The target was small ribosomal subunit protein bS20 from Wolbachia sp. subsp. Brugia malayi. Its binding site was mostly helical and rich in lysine and arginine, with hydrophobic side chains between the charges.

Target sequence: MVNHKNVKKMIKAIAKRTLINKMRKSKTRTAIRKLVDIIKSGNKENVTPAFRSAESNLHKCVSKGVIHKNTAARKISRLNAKVKALMTA

The starting design was a 71-residue minibinder with three helices: SEAHLDFLLGKLEEGLKVQEKFDAYSDVYFGDPGYDGGMSEEEKEELYEEMEKIQKELTSRILEVLKLADQ

Computed backbone of the complex, before any changes:
Amino acid sequence: MVNHKNVKKMIKAIAKRTLINKMRKSKTRTAIRKLVDIIKSGNKENVTPAFRSAESNLHKCVSKGVIHKNTAARKISRLNAKVKALMTA
Amino acid sequence: SEAHLDFLLGKLEEGLKVQEKFDAYSDVYFGDPGYDGGMSEEEKEELYEEMEKIQKELTSRILEVLKLADQ
């Protein structure tokens, strides 16, 4: 016999995990876009905090298993190169 | 009831299909091997708007599941 209470709990758990994982990816995407916009504007003053925010979000996604570590490392490296280019221009 | 559970499971399945789409777009955006296809940052910016749309749909569908589960 199906235990309706346990099935409902499972549905809610899956739904909540889906939202949390979506939120982590969305926050990371937003942080990267803010960094890219700051780089495009030439705003040297705000670029370091924006980079650290993007990096922190990418690492959080890795620790929670939402993004593979190699994916995050490549994205961080490419973003860091853009930051360094701005800071030395 | 069993009918209510079947309805909830159907709604969850609909939401999980949107999640698959969101995850596929996210994989391209984050540059996983084989997904970014050599896309420029400008091309990824165009993808950003589509991802915003999919993310909103995903959020709406999953929140509906949670709301229905509390009924």

Each variant was made from the best design so far, called the baseline, and compared with it. Substitutions always refer to the binder, and target residues are marked as such. All structures and effects were computed, and none was measured by experiment.

## Variant 1: L5->F

L5->F: predicted binding deteriorated versus the baseline. In helix 1, the leucine had rested against target H4, V7 and K8, whereas phenylalanine kept only the histidine contact. Farther away, binder F30 lost its contact with target I32. The rigid ring probably fitted this stretch of helix less well.

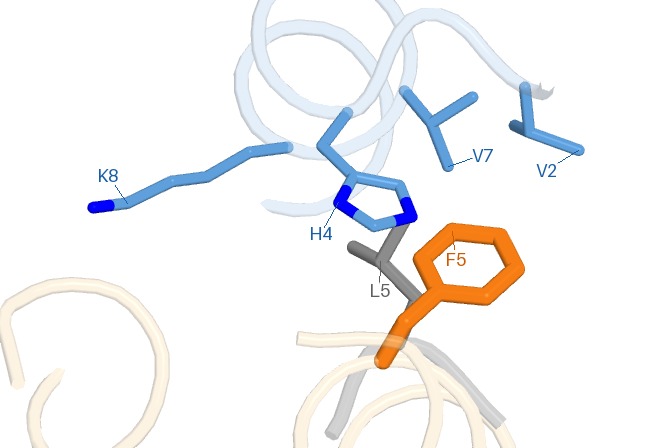
L5->F, with the old side chain in gray, the new one in orange and target V2, H4, V7 and K8 in blue. Dashes in these pictures mark polar contacts in a single prediction; the text counts only contacts that most of the models share.

## Variant 2: Y35->D

For predicted binding to the target, Y35->D was beneficial, and it was carried forward. Neither residue at this helix 2 position made a lasting target contact, but nearby binder P33 gained a backbone hydrogen bond to target R78. The benefit may have been indirect, arising from a local backbone adjustment or from added negative charge near a basic target.

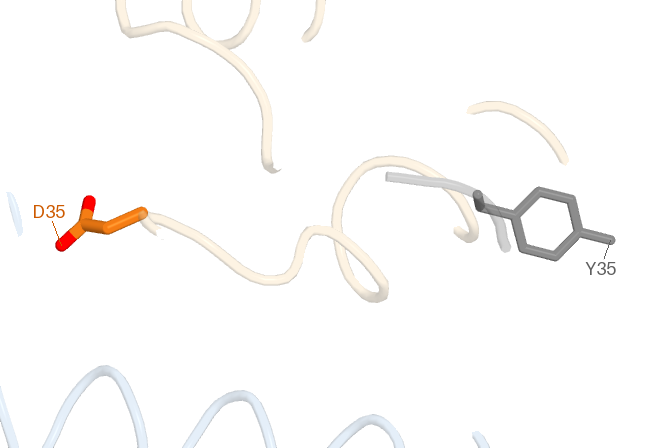
Y35->D, with the old binder laid onto the new pose and no target residue near enough to draw.

## Variant 3: L66->A

L66->A in the binder was expected to lower affinity sharply. From helix 3, the leucine had covered target K12, A15 and K16, and with alanine the complex could not be modelled reliably. Lysines offer hydrocarbon stems as well as charges, and a lone methyl group was probably too short to reach them.

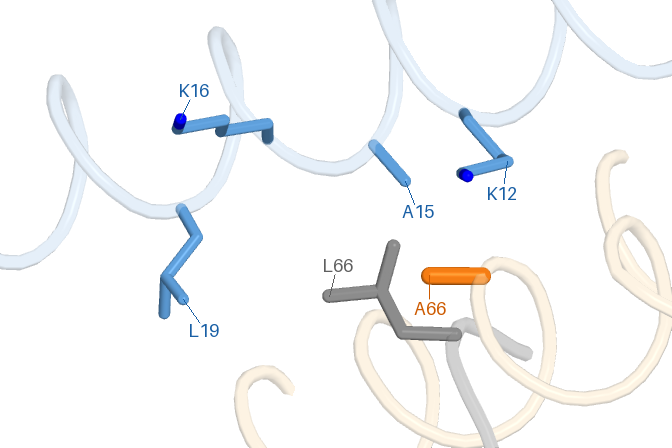
L66->A beside target K12, A15, K16 and L19.

## Variant 4: F22->Q

F22->Q: modelled binding fell far below the baseline. The helix 1 ring had lain against target K22 and K25, while glutamine only grazed target K25 and R29. Binder F30 exchanged target L58 for R29, and binder Y48 gained a hydrogen bond to target R33. These gains apparently could not replace a broad nonpolar face over the lysine stems.

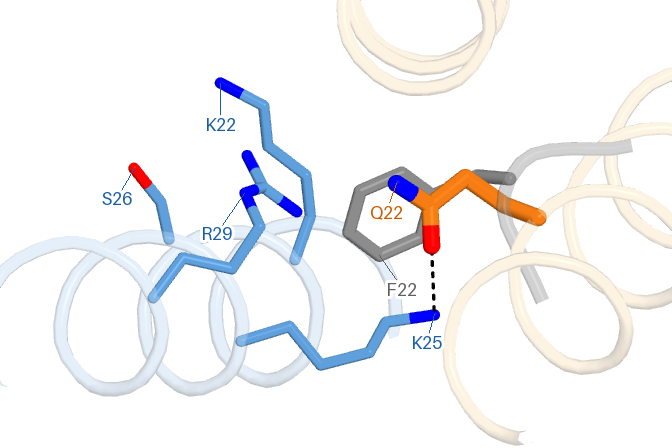
F22->Q with target K22, K25, S26 and R29.

## Variant 5: G31->D + Y48->W

For predicted binding, G31->D + Y48->W was harmful. In the loop, aspartate turned glycine's marginal contacts into packing with target T71 and a salt bridge to target R74. In helix 3, tryptophan kept target R29 but traded target R33 for S26.

New hydrogen bonds formed elsewhere, yet binder Q55 lost its bonds to target S26 and R29, and binder M51 left that arginine. The larger ring may have disturbed its neighbours, although neither substitution was tested alone.

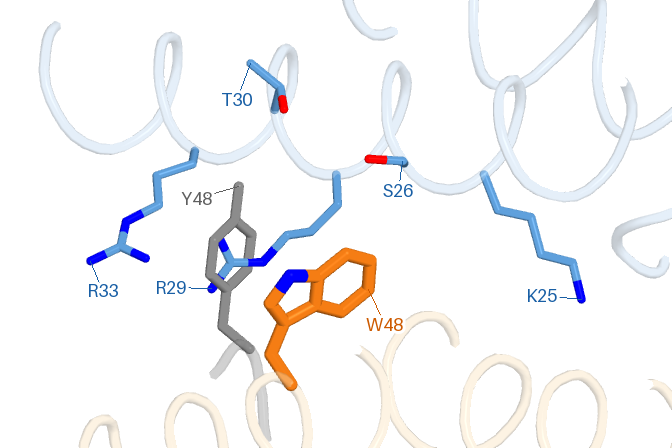
Y48->W among target K25, S26, R29, T30 and R33.

## Variant 6: L12->I

L12->I was expected to reduce affinity greatly. This helix 1 leucine had nestled against target I11 and I14, and its replacement left no dependable bound structure. Isoleucine has the same size but branches closer to the backbone, which suggested that this patch needed a particular shape as well as hydrophobicity.

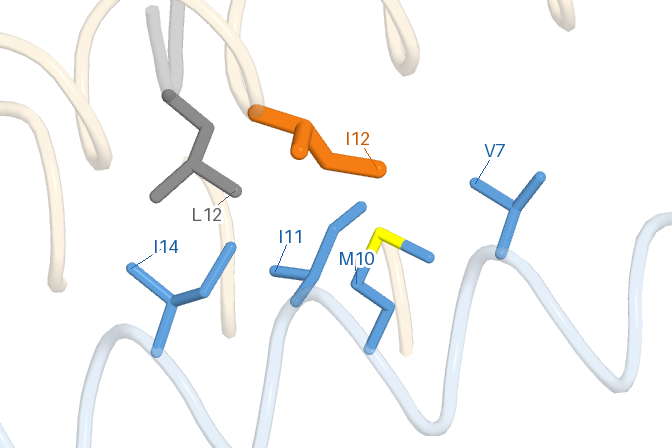
L12->I near target V7, M10, I11 and I14.

## Variant 7: E2->K + S26->D

E2->K + S26->D: computed binding weakened relative to the baseline. Both positions lay in helix 1. Position 2 only brushed target H4 before and after, while aspartate kept serine's packing against target K25 and added salt bridges to target K25 and R29. Binder F30 also reached that arginine.

The contacts did not explain the loss. A positive charge near a basic target, or aspartate's low helix propensity, could have contributed.

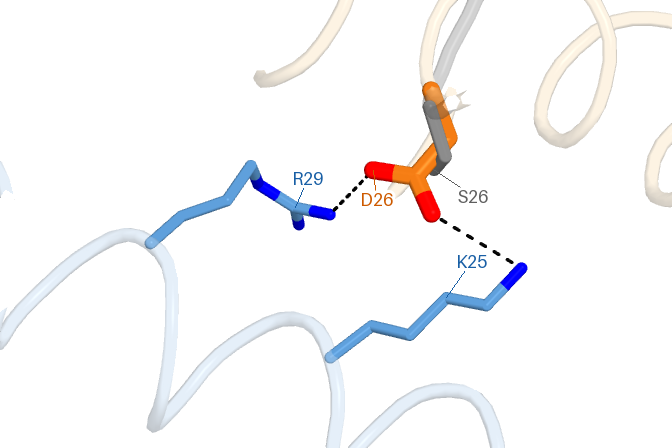
S26->D facing target K25 and R29.

## Variant 8: L8->F

For modelled binding, L8->F was very harmful. The helix 1 leucine had joined binder L9 and L12 around target I11, and with phenylalanine the binder could not be placed with confidence. The aromatic ring was probably too bulky for this aliphatic cluster.

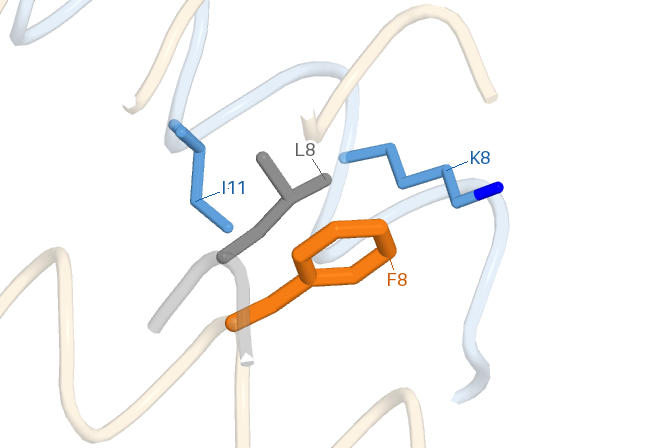
L8->F next to target K8 and I11.

## Variant 9: I62->H

I62->H in helix 3 was expected to lower affinity substantially. Isoleucine had sat against target A15 and T18, whereas histidine met target I14 and A15. Binder A69 also lost its backbone hydrogen bond to target K8. A polar ring seemed poorly suited to this largely nonpolar surface.

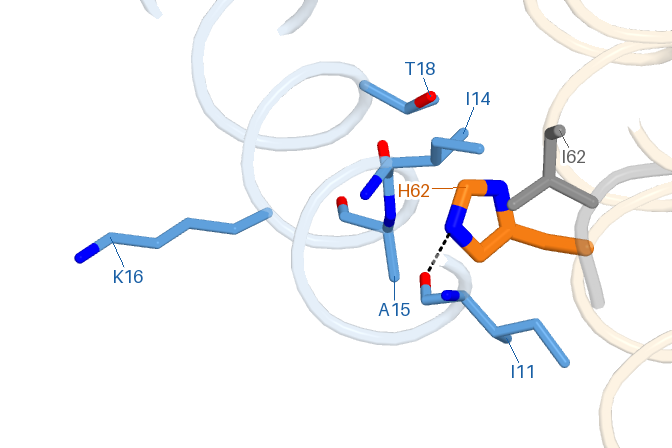
I62->H with target I11, I14, A15, K16 and T18, the old binder laid onto the new pose.

## Variant 10: Y29->F + V65->I

Y29->F + V65->I: predicted binding deteriorated severely versus the baseline. Without its hydroxyl, the helix 1 ring stayed on target R29 but lost target I32. In helix 3, isoleucine firmed up valine's faint contact with target A15. At target R78, a salt bridge from binder D32 replaced the backbone hydrogen bond from binder P33.

These modest shifts did not readily account for so large a drop, and neither substitution could be singled out.

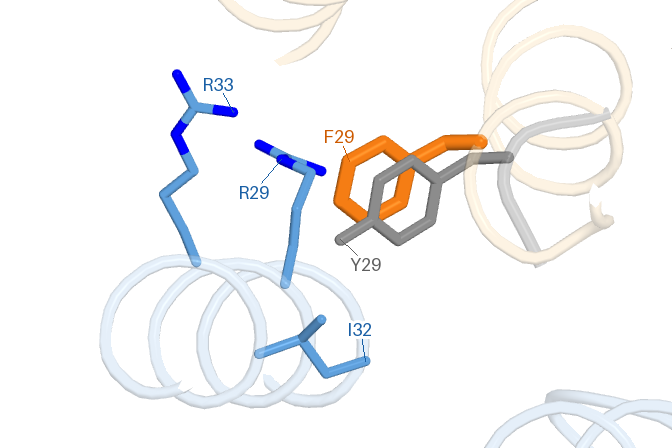
Y29->F beside target R29, I32 and R33.

## Variant 11: V65->M

For computed binding, V65->M was detrimental. Valine had only skimmed target I11 and A15. Methionine settled against target I11, but the binder shifted, gaining contacts with target V2, N3 and V7. Meanwhile binder L9, Q19 and F22 lost target I11, T18 and K22, respectively. The longer side chain appeared to gain its local contact at the expense of the wider fit.

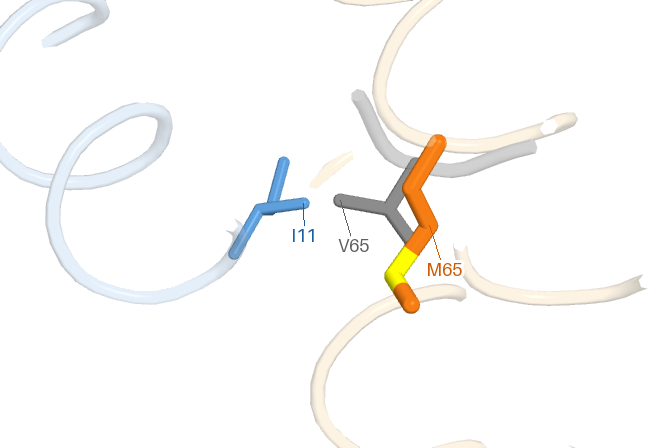
V65->M at target I11, with the old binder superimposed on the new pose.

## Variant 12: I62->M

I62->M was expected to raise affinity greatly, and it joined Y35->D in the baseline. Methionine retained target A15 and T18 and also reached target L19, while binder V65 came to rest on target A15. Unlike histidine, it offered a flexible, unbranched, nonpolar chain, which probably followed this surface more closely than isoleucine could.

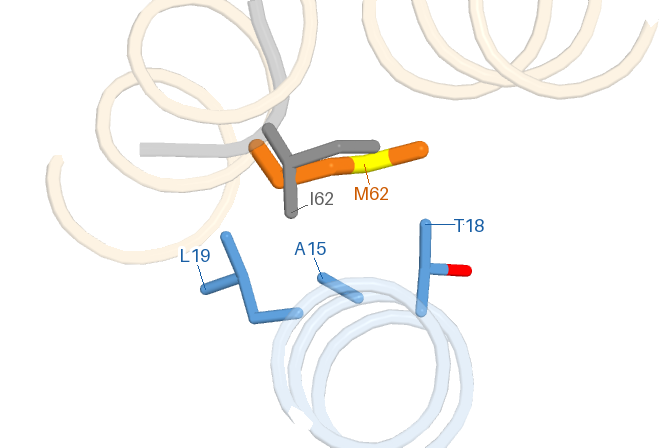
I62->M against target A15, T18 and L19.

## Variant 13: G34->Y + Q55->D

G34->Y + Q55->D: predicted binding improved over the baseline, and both substitutions were kept. In helix 3, aspartate preserved glutamine's packing with target K22 and hydrogen bond to target S26, and added salt bridges to target K22 and R29. In helix 2, position 34 merely moved from a glancing contact with target R78 to one with target K75.

Nearby, binder D32 and D35 gained salt bridges to target R74 and K75, respectively, and binder Y29 gained a backbone hydrogen bond to target K75. Binder L5, S26 and P33 gave up contacts. Better charge pairing plausibly drove the improvement, but each substitution's share remained unknown.

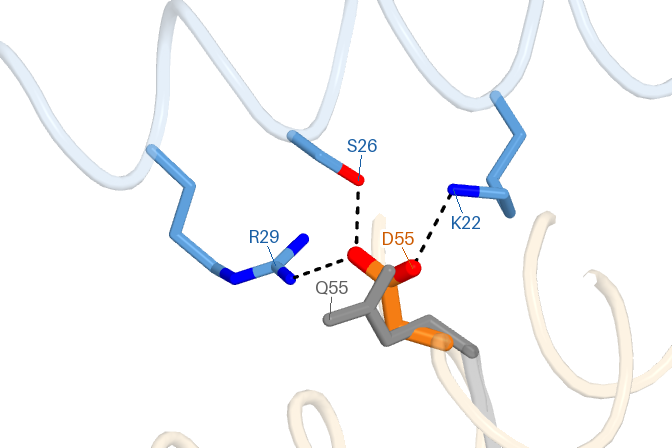
Q55->D with target K22, S26 and R29.

## Variant 14: L8->M + L58->F

For modelled binding, L8->M + L58->F was unfavorable. Methionine kept target I11 and added target K8, while phenylalanine in helix 3 touched target T18 and K22 as leucine had. However, target T18 lost its hydrogen bond with binder Q19 and its packing with binder M62. Crowding by the ring was one possible cause, though the methionine could also have contributed.

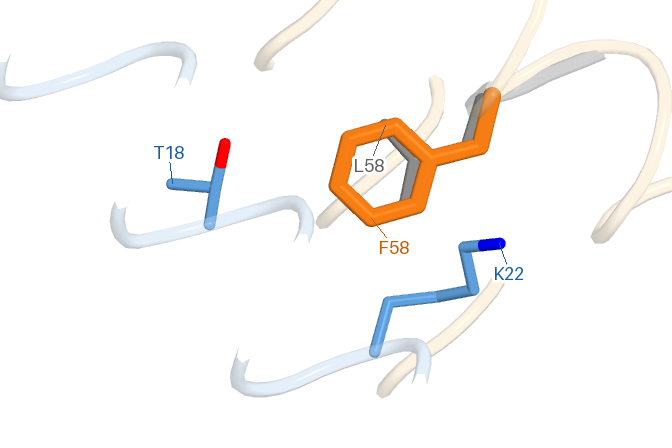
Binder L58->F near target T18 and K22.

## Variant 15: F30->A

F30->A in the binder was expected to lower affinity. From the end of helix 1, phenylalanine had occupied a patch formed by target K25, T28, I32, L58 and I67. Alanine made only faint contact with target T71 and K75. Binder Q19, Y29 and D36 also lost interactions with target T18, I32 and R78, respectively, suggesting that the ring helped seat other parts of the interface.

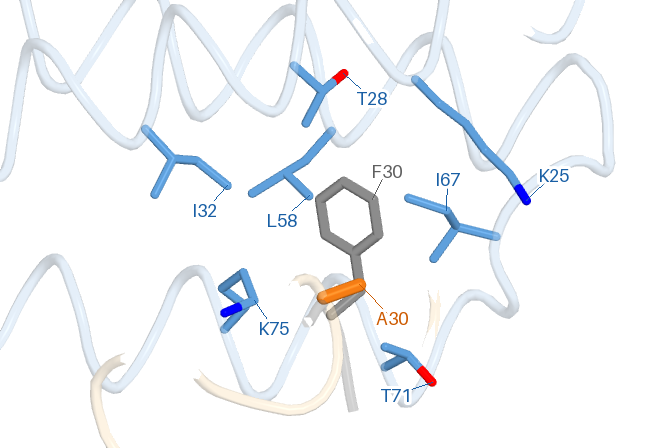
F30->A amid target K25, T28, I32, L58, I67, T71 and K75.

## Variant 16: L5->E

L5->E: predicted binding held steady, and the baseline was retained. Glutamate maintained leucine's packing with target H4 and V7 and added a hydrogen bond to the histidine. Its flexible stem apparently stood in for leucine, keeping the valine contact that phenylalanine had lost on an earlier baseline.

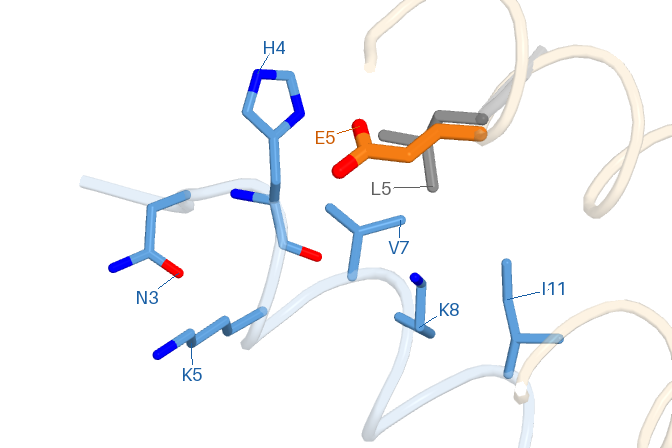
L5->E with target N3, H4, K5, V7, K8 and I11.

## Variant 17: T59->S

For computed binding, T59->S was essentially inconsequential and was not adopted. At this helix 3 position, serine kept the hydrogen bond to target K22 but gave up packing against target L19. Threonine's methyl group seemed dispensable, perhaps because binder M62 and L63 also covered that leucine.

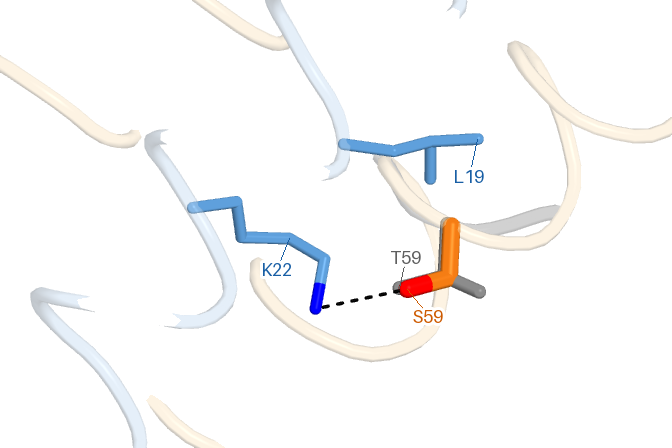
T59->S beside target L19 and K22.

## Variant 18: L16->V

L16->V was expected to leave affinity about the same, so the baseline stood. The helix 1 leucine had scarcely reached target I14 and T18, and valine made no persistent contact. Shortening it probably removed little useful surface.

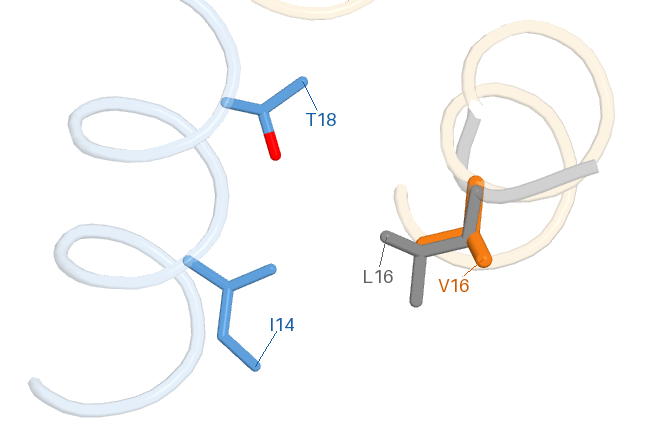
L16->V near target I14 and T18.

## Variant 19: Q19->M + L63->G

Q19->M + L63->G: modelled binding stayed roughly level with the baseline, and the pair was not carried forward. In helix 1, methionine still leaned on target T18 but lacked glutamine's hydrogen bond. In helix 3, glycine kept only a trace of leucine's contact with target L19. Both lost interactions may have been minor, although opposing effects could also have cancelled.

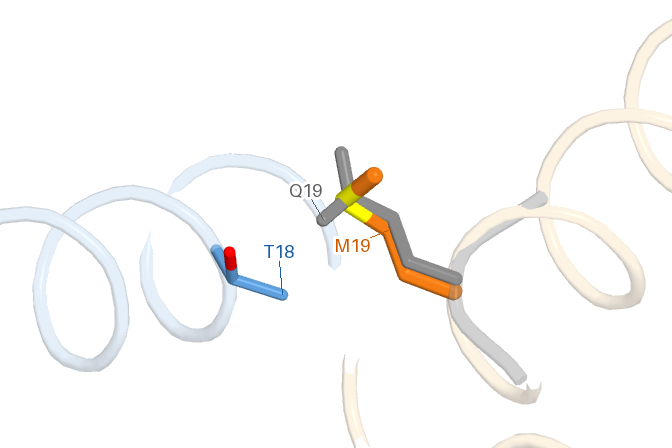
Q19->M at target T18.

## The best design and what the target favored

The best design combined G34->Y + Y35->D + Q55->D + I62->M. Its predicted binding was far better than the start's, and its interface was modelled with confidence.

Final sequence: SEAHLDFLLGKLEEGLKVQEKFDAYSDVYFGDPYDDGGMSEEEKEELYEEMEKIDKELTSRMLEVLKLADQ

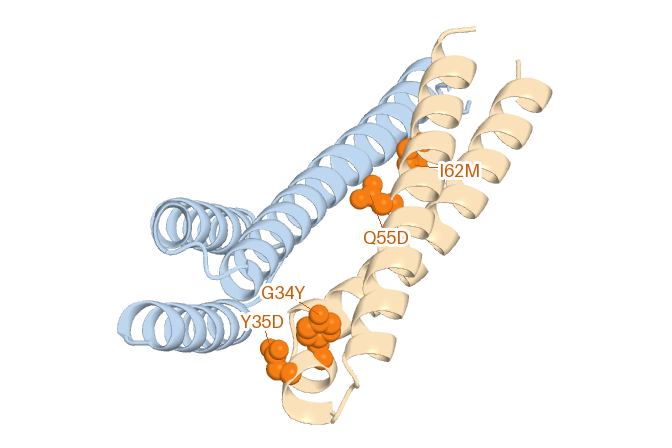
The whole final complex, with the target pale blue, the binder pale orange and the side chains that differ from the start as orange spheres.

The predictions favored closely fitted nonpolar side chains along the target's N-terminal helical stretch. Binder L8 and L12 gathered around target I11, flexible M62 spanned target A15, T18 and L19, and L66 covered target K12, A15 and K16. Aromatic rings suited binder position 22, over the lysine stems, and position 30, in the patch around target I32, L58 and I67.

Around this core, the favored design paired acids with the target's basic residues: binder D55 with target K22 and R29, and binder D32, D35 and D36 with the cluster of target R74, K75 and R78. Added salt bridges did not guarantee a predicted gain, as the pairs containing S26->D and G31->D showed. Binder positions 5, 16 and 59, and 19 and 63 together, allowed some variation.

The predictions argued against trimming binder F30 or L66 to alanine, putting glutamine at 22 or histidine at 62, moving the branch point at 12, adding phenylalanine at 5 or 8, or lengthening V65 to methionine. Above all, they favored side chains that extended contact while leaving the surrounding nonpolar core in place.